# Side-chain substitutions in a nanobody against a DUF86 protein

The target was a DUF86 domain-containing protein from Brevundimonas, possibly a single domain of it. The modelled binding site was mostly helical, with some loop residues, and mixed hydrophobic and charged side chains.

Target sequence: MSDEADANLIAEILDAAGRVKSYIATEGREGFMRQTQVYDAVCMNLLRTGECARFLSDGIKTRLPDIPWLDIVNLRNRVAHSYETLKPDVLWLIASISLPELDQALRSLDDV

Starting nanobody (VHH) sequence: EVQLVESGGGLVQAGGSLRLFCAASGFSISPFSMAWLRQAPGKRREWVATISVDGTIVYADSVKDRFTISRDNAKNTVSLQMNSLKPEDTAIYFCARFHAFGADLDVGALTYWGQGTQVTVSS

Predicted complex (target, then binder):
């Protein structure tokens, strides 16, 4: 980590990912699909993730070139502005597969 | 050069089985989630199954309990065992390095490099 701002942004992404992991572990796919509170909580933390990724420096992003940073940043806008068009099956894959992979990639940096 | 080569497709009767294979070259699949997608004629590409780095598997509802995805990191391959095939499973099947952060899985599948393999299920 070359910058205090990046460290804070990464910590917030890791916190958001941890909350999503906890919510879906407790409620499962069925709870996510059927309970509005679970769905909204997951989406809010995806919004947090995208917002933090928007401000994360290129110094971090180039260290993790396999992470789809543009898609992560754009997810924030979709949650904020196009909530009714979100696809629950895709959000489940983000929450259960792709967000944990982002978490692991960020934790692999030496100075996190 | 980075390539994914799909194989194992063919013509099969409804109720039959096929096993698809995906061989990666030019990169290791080990650190990536891998997926199968499919595209029927005139339709948008559809996600089928994903297998993550740690072995977590998720299937589309339409194929759950009929299809099995697996990976062999040592051989740099991904497989899809397809049982109880239906005419609705007719499509070109693609292997891809997968991420889901786009709202449309087609965006995530932009990192695939294969031609696909045709599966045709006759009634």

All structures and binding effects here were predicted, and none is an experimental finding. Each variant was built on the baseline, the best design up to that point, and compared with it. Substitutions always refer to the binder, and numbering is sequential along each chain.

## 1. p.Phe98Lys

Phe98, in CDR3, rested against target Leu93. With lysine in its place, the binder was predicted to be a far looser partner. The complex could not be modelled reliably, but a charge was probably a poor match for the leucine's hydrocarbon surface.

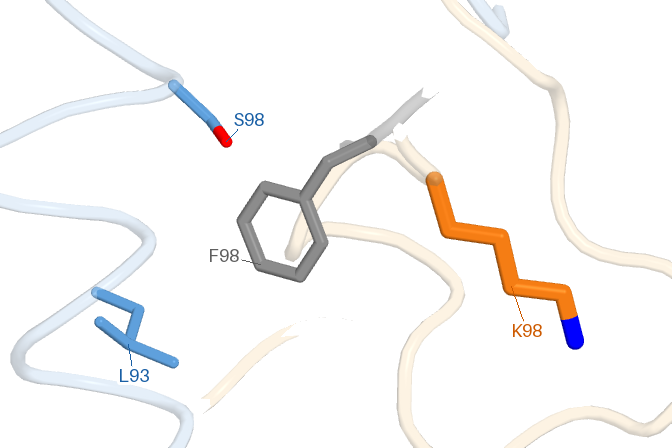
Close-up of p.Phe98Lys, with the old side chain in gray, the new one in orange, and target Leu93 and Ser98 in blue. These views use one predicted model apiece and draw its polar contacts as dashes; the text counts only contacts that most of the models share.

## 2. p.Phe98Thr

The same ring beside target Leu93 was exchanged for threonine. The binder showed a large loss in predicted affinity, again without a dependable placement. Since a small neutral residue also fared badly, the position likely needed hydrophobic bulk or the ring itself.

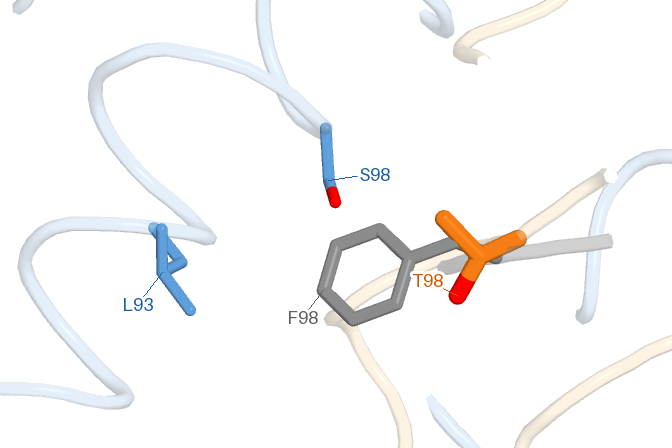
Close-up of p.Phe98Thr with target Leu93 and Ser98.

## 3. p.Phe32Pro + p.Leu105Ile

Phe32 in CDR1 touched target Asp66, and Leu105 in CDR3 touched target Val90. In the prediction, the pair seemed to disfavor complex formation. The binding geometry was uncertain. Proline restricts the backbone and isoleucine branches close to it, so either could have disturbed its loop.

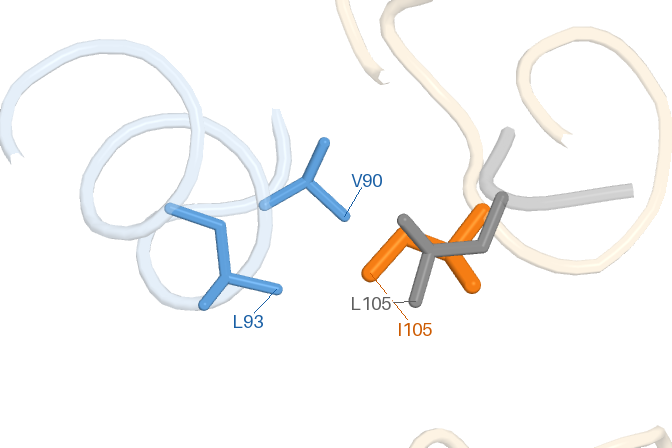
Close-up of p.Leu105Ile with target Val90 and Leu93.

## 4. p.Ala103Gln

Ala103, in CDR3, lay against target Arg78. For glutamine, the model expected binding to hold, and alanine was retained. The new residue kept the contact and added a hydrogen bond to that arginine, which may only have repaid the cost of removing water from both polar groups.

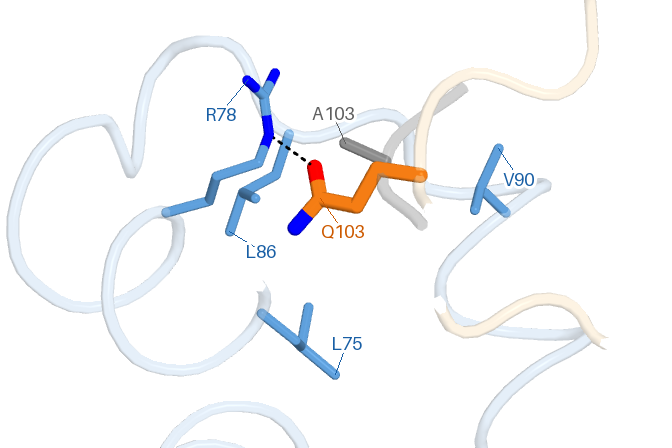
Close-up of p.Ala103Gln with target Leu75, Arg78, Leu86 and Val90.

## 5. p.Arg97Lys

Arg97, in CDR3, formed a salt bridge with target Asp66. With lysine there, the binder was predicted to be an essentially unchanged partner, so the baseline stood. Lys97 made no persistent target contact, while binder Asp104 gained a salt bridge to target Lys87. Either one bridge offset the other, or neither contributed much.

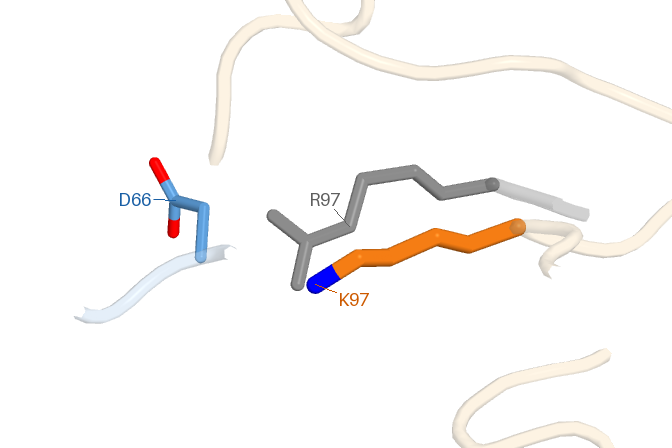
Close-up of p.Arg97Lys with target Asp66.

## 6. p.Ser33Ala + p.Phe101Trp

Ser33 in CDR1 hydrogen-bonded to target Glu101. Phe101 in CDR3 sat among target Pro68, Asp71, Ile72, Ile94, Ser98, Leu99 and Leu102. After both substitutions, the binder showed a large gain in predicted affinity and became the baseline.

Trp101 kept those neighbors and also reached target Leu75, while Ala33 bonded to target Glu101 through the backbone. Binder Thr50 now met target Ile97, binder Val53 met target Pro100 and Glu101, and binder Asp61 lost its salt bridge to target Arg29. The larger ring plausibly filled a mostly hydrophobic pocket better, though neither substitution was tested alone.

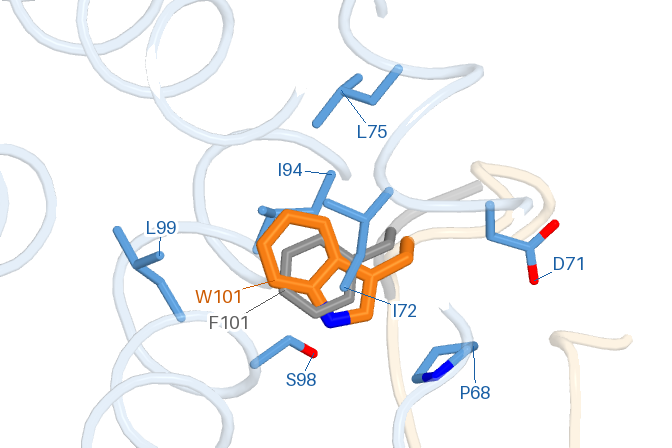
Close-up of p.Phe101Trp with target Pro68, Asp71, Ile72, Leu75, Ile94, Ser98 and Leu99.

## 7. p.Ala103Met

In this baseline, Ala103 only grazed target Arg78 and Val90. Methionine seemed to favor complex formation in the model and was carried forward.

Met103 lay against target Leu75, Arg78, Leu86, Lys87, Val90 and Leu91, and binder Phe98 gained contact with target Ile97. A flexible nonpolar chain probably suited this leucine-rich patch better than the similarly sized but polar glutamine had.

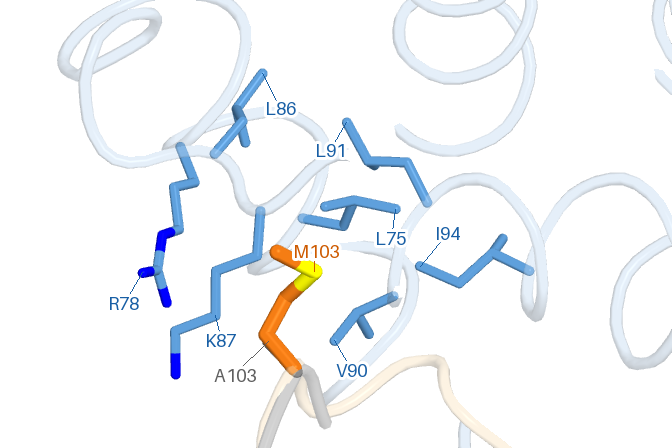
Close-up of p.Ala103Met with target Leu75, Arg78, Leu86, Lys87, Val90, Leu91 and Ile94.

## 8. p.Val58Trp

Val58, in CDR2, nestled against target Trp92, Leu93 and Ile97. For tryptophan, the model expected binding to fall sharply. The ring kept the first two contacts and reached target Arg29 but lost Ile97, while binder Phe98 met target Leu93. Tryptophan was probably too bulky for a spot that valine already fitted.

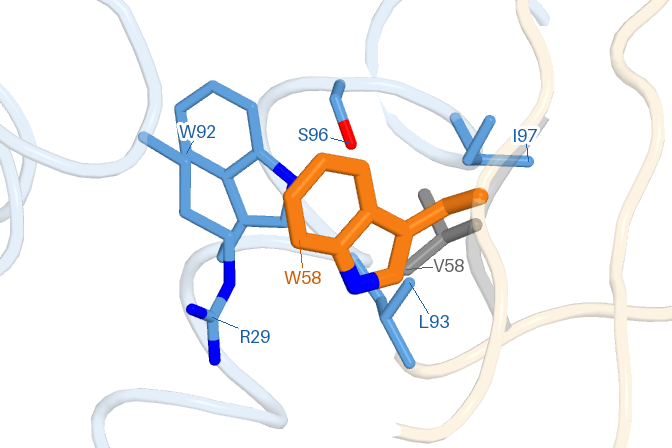
Close-up of p.Val58Trp with target Arg29, Trp92, Leu93, Ser96 and Ile97.

## 9. p.Gly102Lys

Gly102, in CDR3, had only marginal contact with target Asp71. Given lysine, the binder was predicted to be about as tight a partner, and glycine stayed. Lys102 leaned on the aspartate without forming a salt bridge, which may be why the opposite charges brought no benefit.

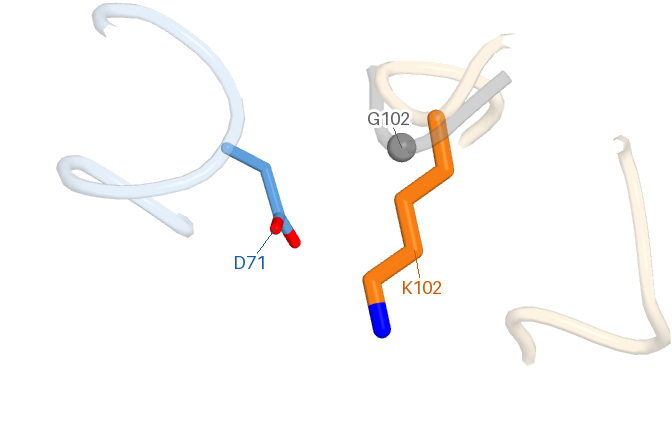
Close-up of p.Gly102Lys with target Asp71.

## 10. p.Ser52Leu

Ser52, in CDR2, sat against target Ile97. After the change to leucine, the binder showed a large loss in computed affinity.

Leu52 merely brushed target Ile97, Pro100 and Gln104. Binder Val53 lost target Glu101 and Gln104, and binder Thr56 lost target Ile97, suggesting that the extra bulk pushed CDR2 off the helix. New contacts from binder Trp47, Asp61 and Met103 to target Ile97, Arg29 and Lys87, respectively, evidently did not compensate.

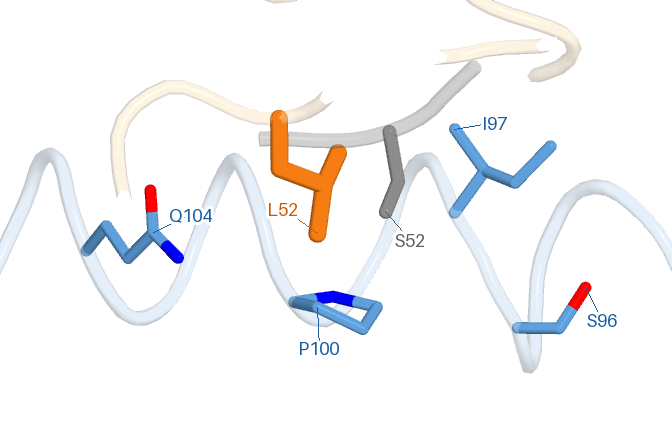
Close-up of p.Ser52Leu with target Ser96, Ile97, Pro100 and Gln104.

## 11. p.Ala33Arg + p.Ser52Glu

Ala33 had a backbone hydrogen bond to target Glu101, and Ser52 touched target Ile97. Together, the substitutions seemed to strongly disfavor the modelled complex. No reliable arrangement emerged. Long, charged side chains may have crowded this part of the interface, but their separate effects were unknown.

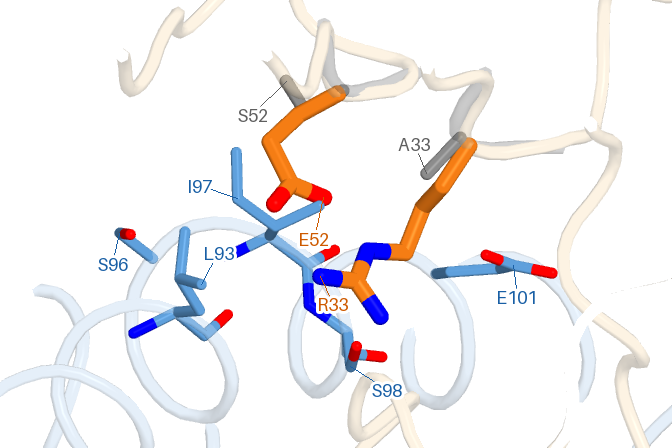
Close-up of p.Ala33Arg + p.Ser52Glu, overlaid on the baseline's pose, with target Leu93, Ser96, Ile97, Ser98 and Glu101.

## 12. p.Met103Gly + p.Leu105Val

Met103 covered the patch around target Leu75 and Leu91, and Leu105 touched target Val90 and Leu93. For this pair, the model expected binding to hold, and the baseline was kept.

Gly103 only skimmed target Arg78, Lys87 and Val90, and Val105 retained just Leu93. Binder Trp101 gained a backbone hydrogen bond to target Arg78. A loop adjustment may have offset the lost packing, although the contacts did not fully explain the result.

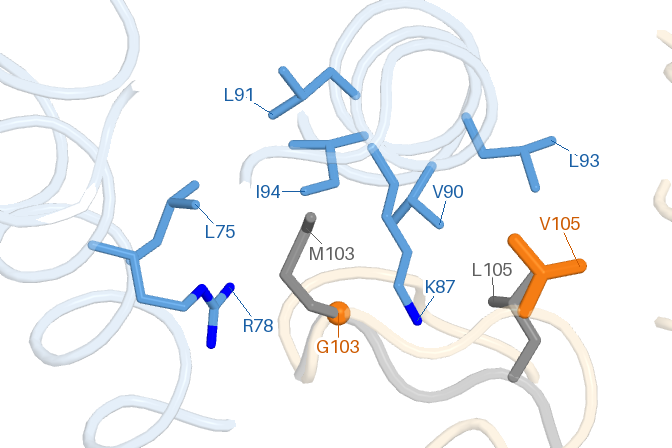
Close-up of p.Met103Gly + p.Leu105Val with target Leu75, Arg78, Lys87, Val90, Leu91, Leu93 and Ile94.

## 13. p.Gly102Asn

Gly102, just within reach of target Asp71, was changed to asparagine. The predicted result was an equally tight partner, which was not adopted. Like lysine, Asn102 rested on the aspartate, suggesting a tolerant position where added contact mattered little.

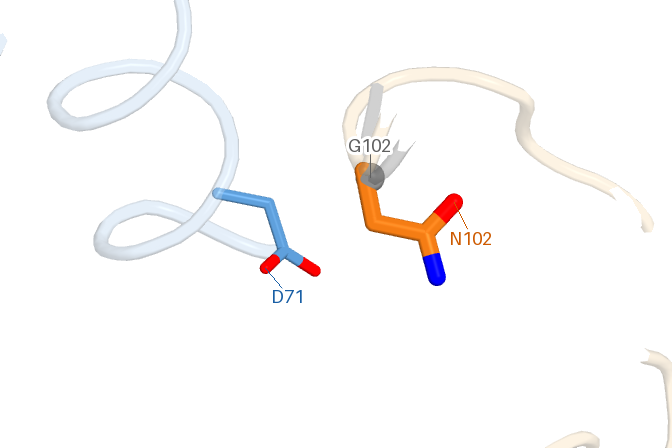
Close-up of p.Gly102Asn with target Asp71.

## 14. p.Ala100Val

Ala100, in CDR3, touched target Leu93 and Ile94 and made a backbone hydrogen bond to target Ser98. With valine, predicted affinity was on a par with the baseline, which remained in place.

Val100 kept the bond but lost both nonpolar contacts. Binder His99 lost target Pro68, binder Phe98 gained target Leu93, and binder Met103 traded target Leu75 for a backbone hydrogen bond to target Lys87. The loop apparently absorbed the larger residue by shifting.

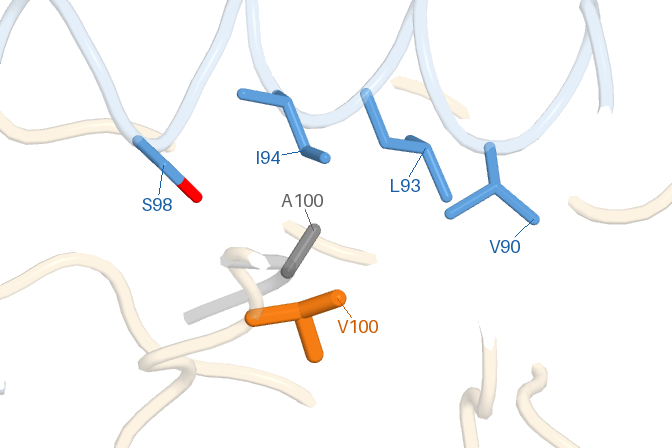
Close-up of p.Ala100Val with target Val90, Leu93, Ile94 and Ser98.

## 15. p.Val53Leu

Val53, in CDR2, contacted target Glu101 and Gln104. Leucine seemed to leave modelled complex formation unaffected, so valine stayed. Leu53 touched both residues as well as target Pro100. Valine also reached that proline in some models, so the longer chain probably added little.

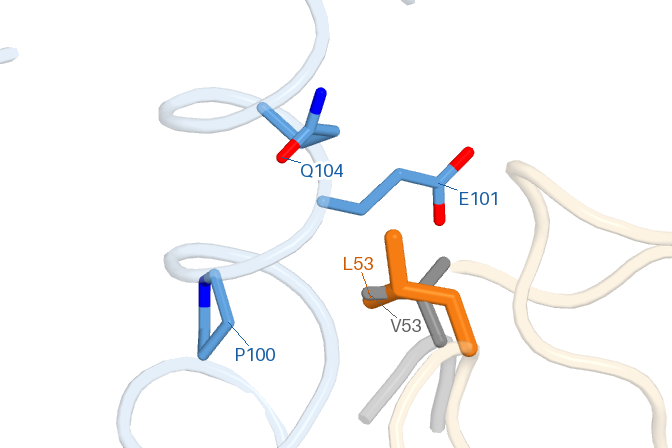
Close-up of p.Val53Leu with target Pro100, Glu101 and Gln104.

## 16. p.Ser52Gly

Ser52, against target Ile97, was stripped of its side chain. For glycine, the model expected binding to rise, and the substitution was kept.

Gly52 scarcely touched that isoleucine, and no new contact explained the gain. Removing the side chain may have eased crowding or freed the backbone, consistent with the poor results for leucine and for the pair containing glutamate.

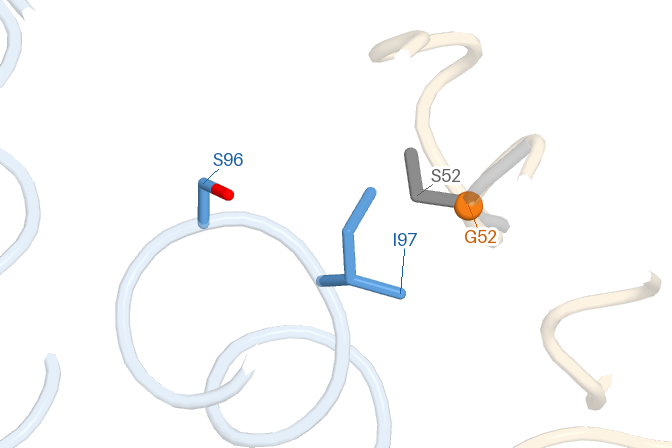
Close-up of p.Ser52Gly with target Ser96 and Ile97.

## The resulting design

The best design carried p.Ser33Ala + p.Ser52Gly + p.Phe101Trp + p.Ala103Met. It was predicted to bind far better than the start, and its interface was modelled with confidence.

Final sequence: EVQLVESGGGLVQAGGSLRLFCAASGFSISPFAMAWLRQAPGKRREWVATIGVDGTIVYADSVKDRFTISRDNAKNTVSLQMNSLKPEDTAIYFCARFHAWGMDLDVGALTYWGQGTQVTVSS

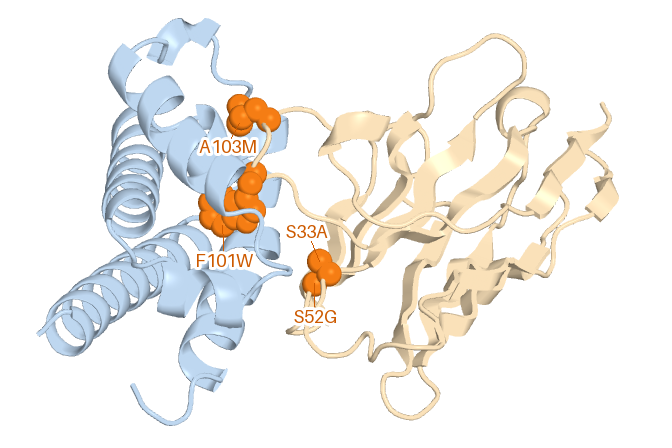
The whole final complex, with the target in pale blue, the binder in pale orange and the side chains that differ from the start as orange spheres.

## What this target wants from a binder

The predictions favored a largely hydrophobic CDR3 laid across the target's helices. Binder Trp101, introduced alongside Ala33, occupied the pocket lined by target Ile72, Leu75, Ile94 and Leu99. Binder Phe98 lay by target Leu93 and Ile97, and binder Ala100 supplied a backbone hydrogen bond to target Ser98. At binder position 103, methionine outperformed alanine, although glycine paired with Val105 did about as well.

Around target Ile97, the predictions favored compact CDR2 residues, with glycine at 52 and valine at 58. Binder positions 53, 97, 100 and 102 tolerated the substitutions tried but gained nothing from them.

The models argued against bulk at binder positions 52 and 58, lysine or threonine at 98, and the pairs Pro32 with Ile105 and Arg33 with Glu52. An added contact or hydrogen bond did not by itself signal better predicted binding.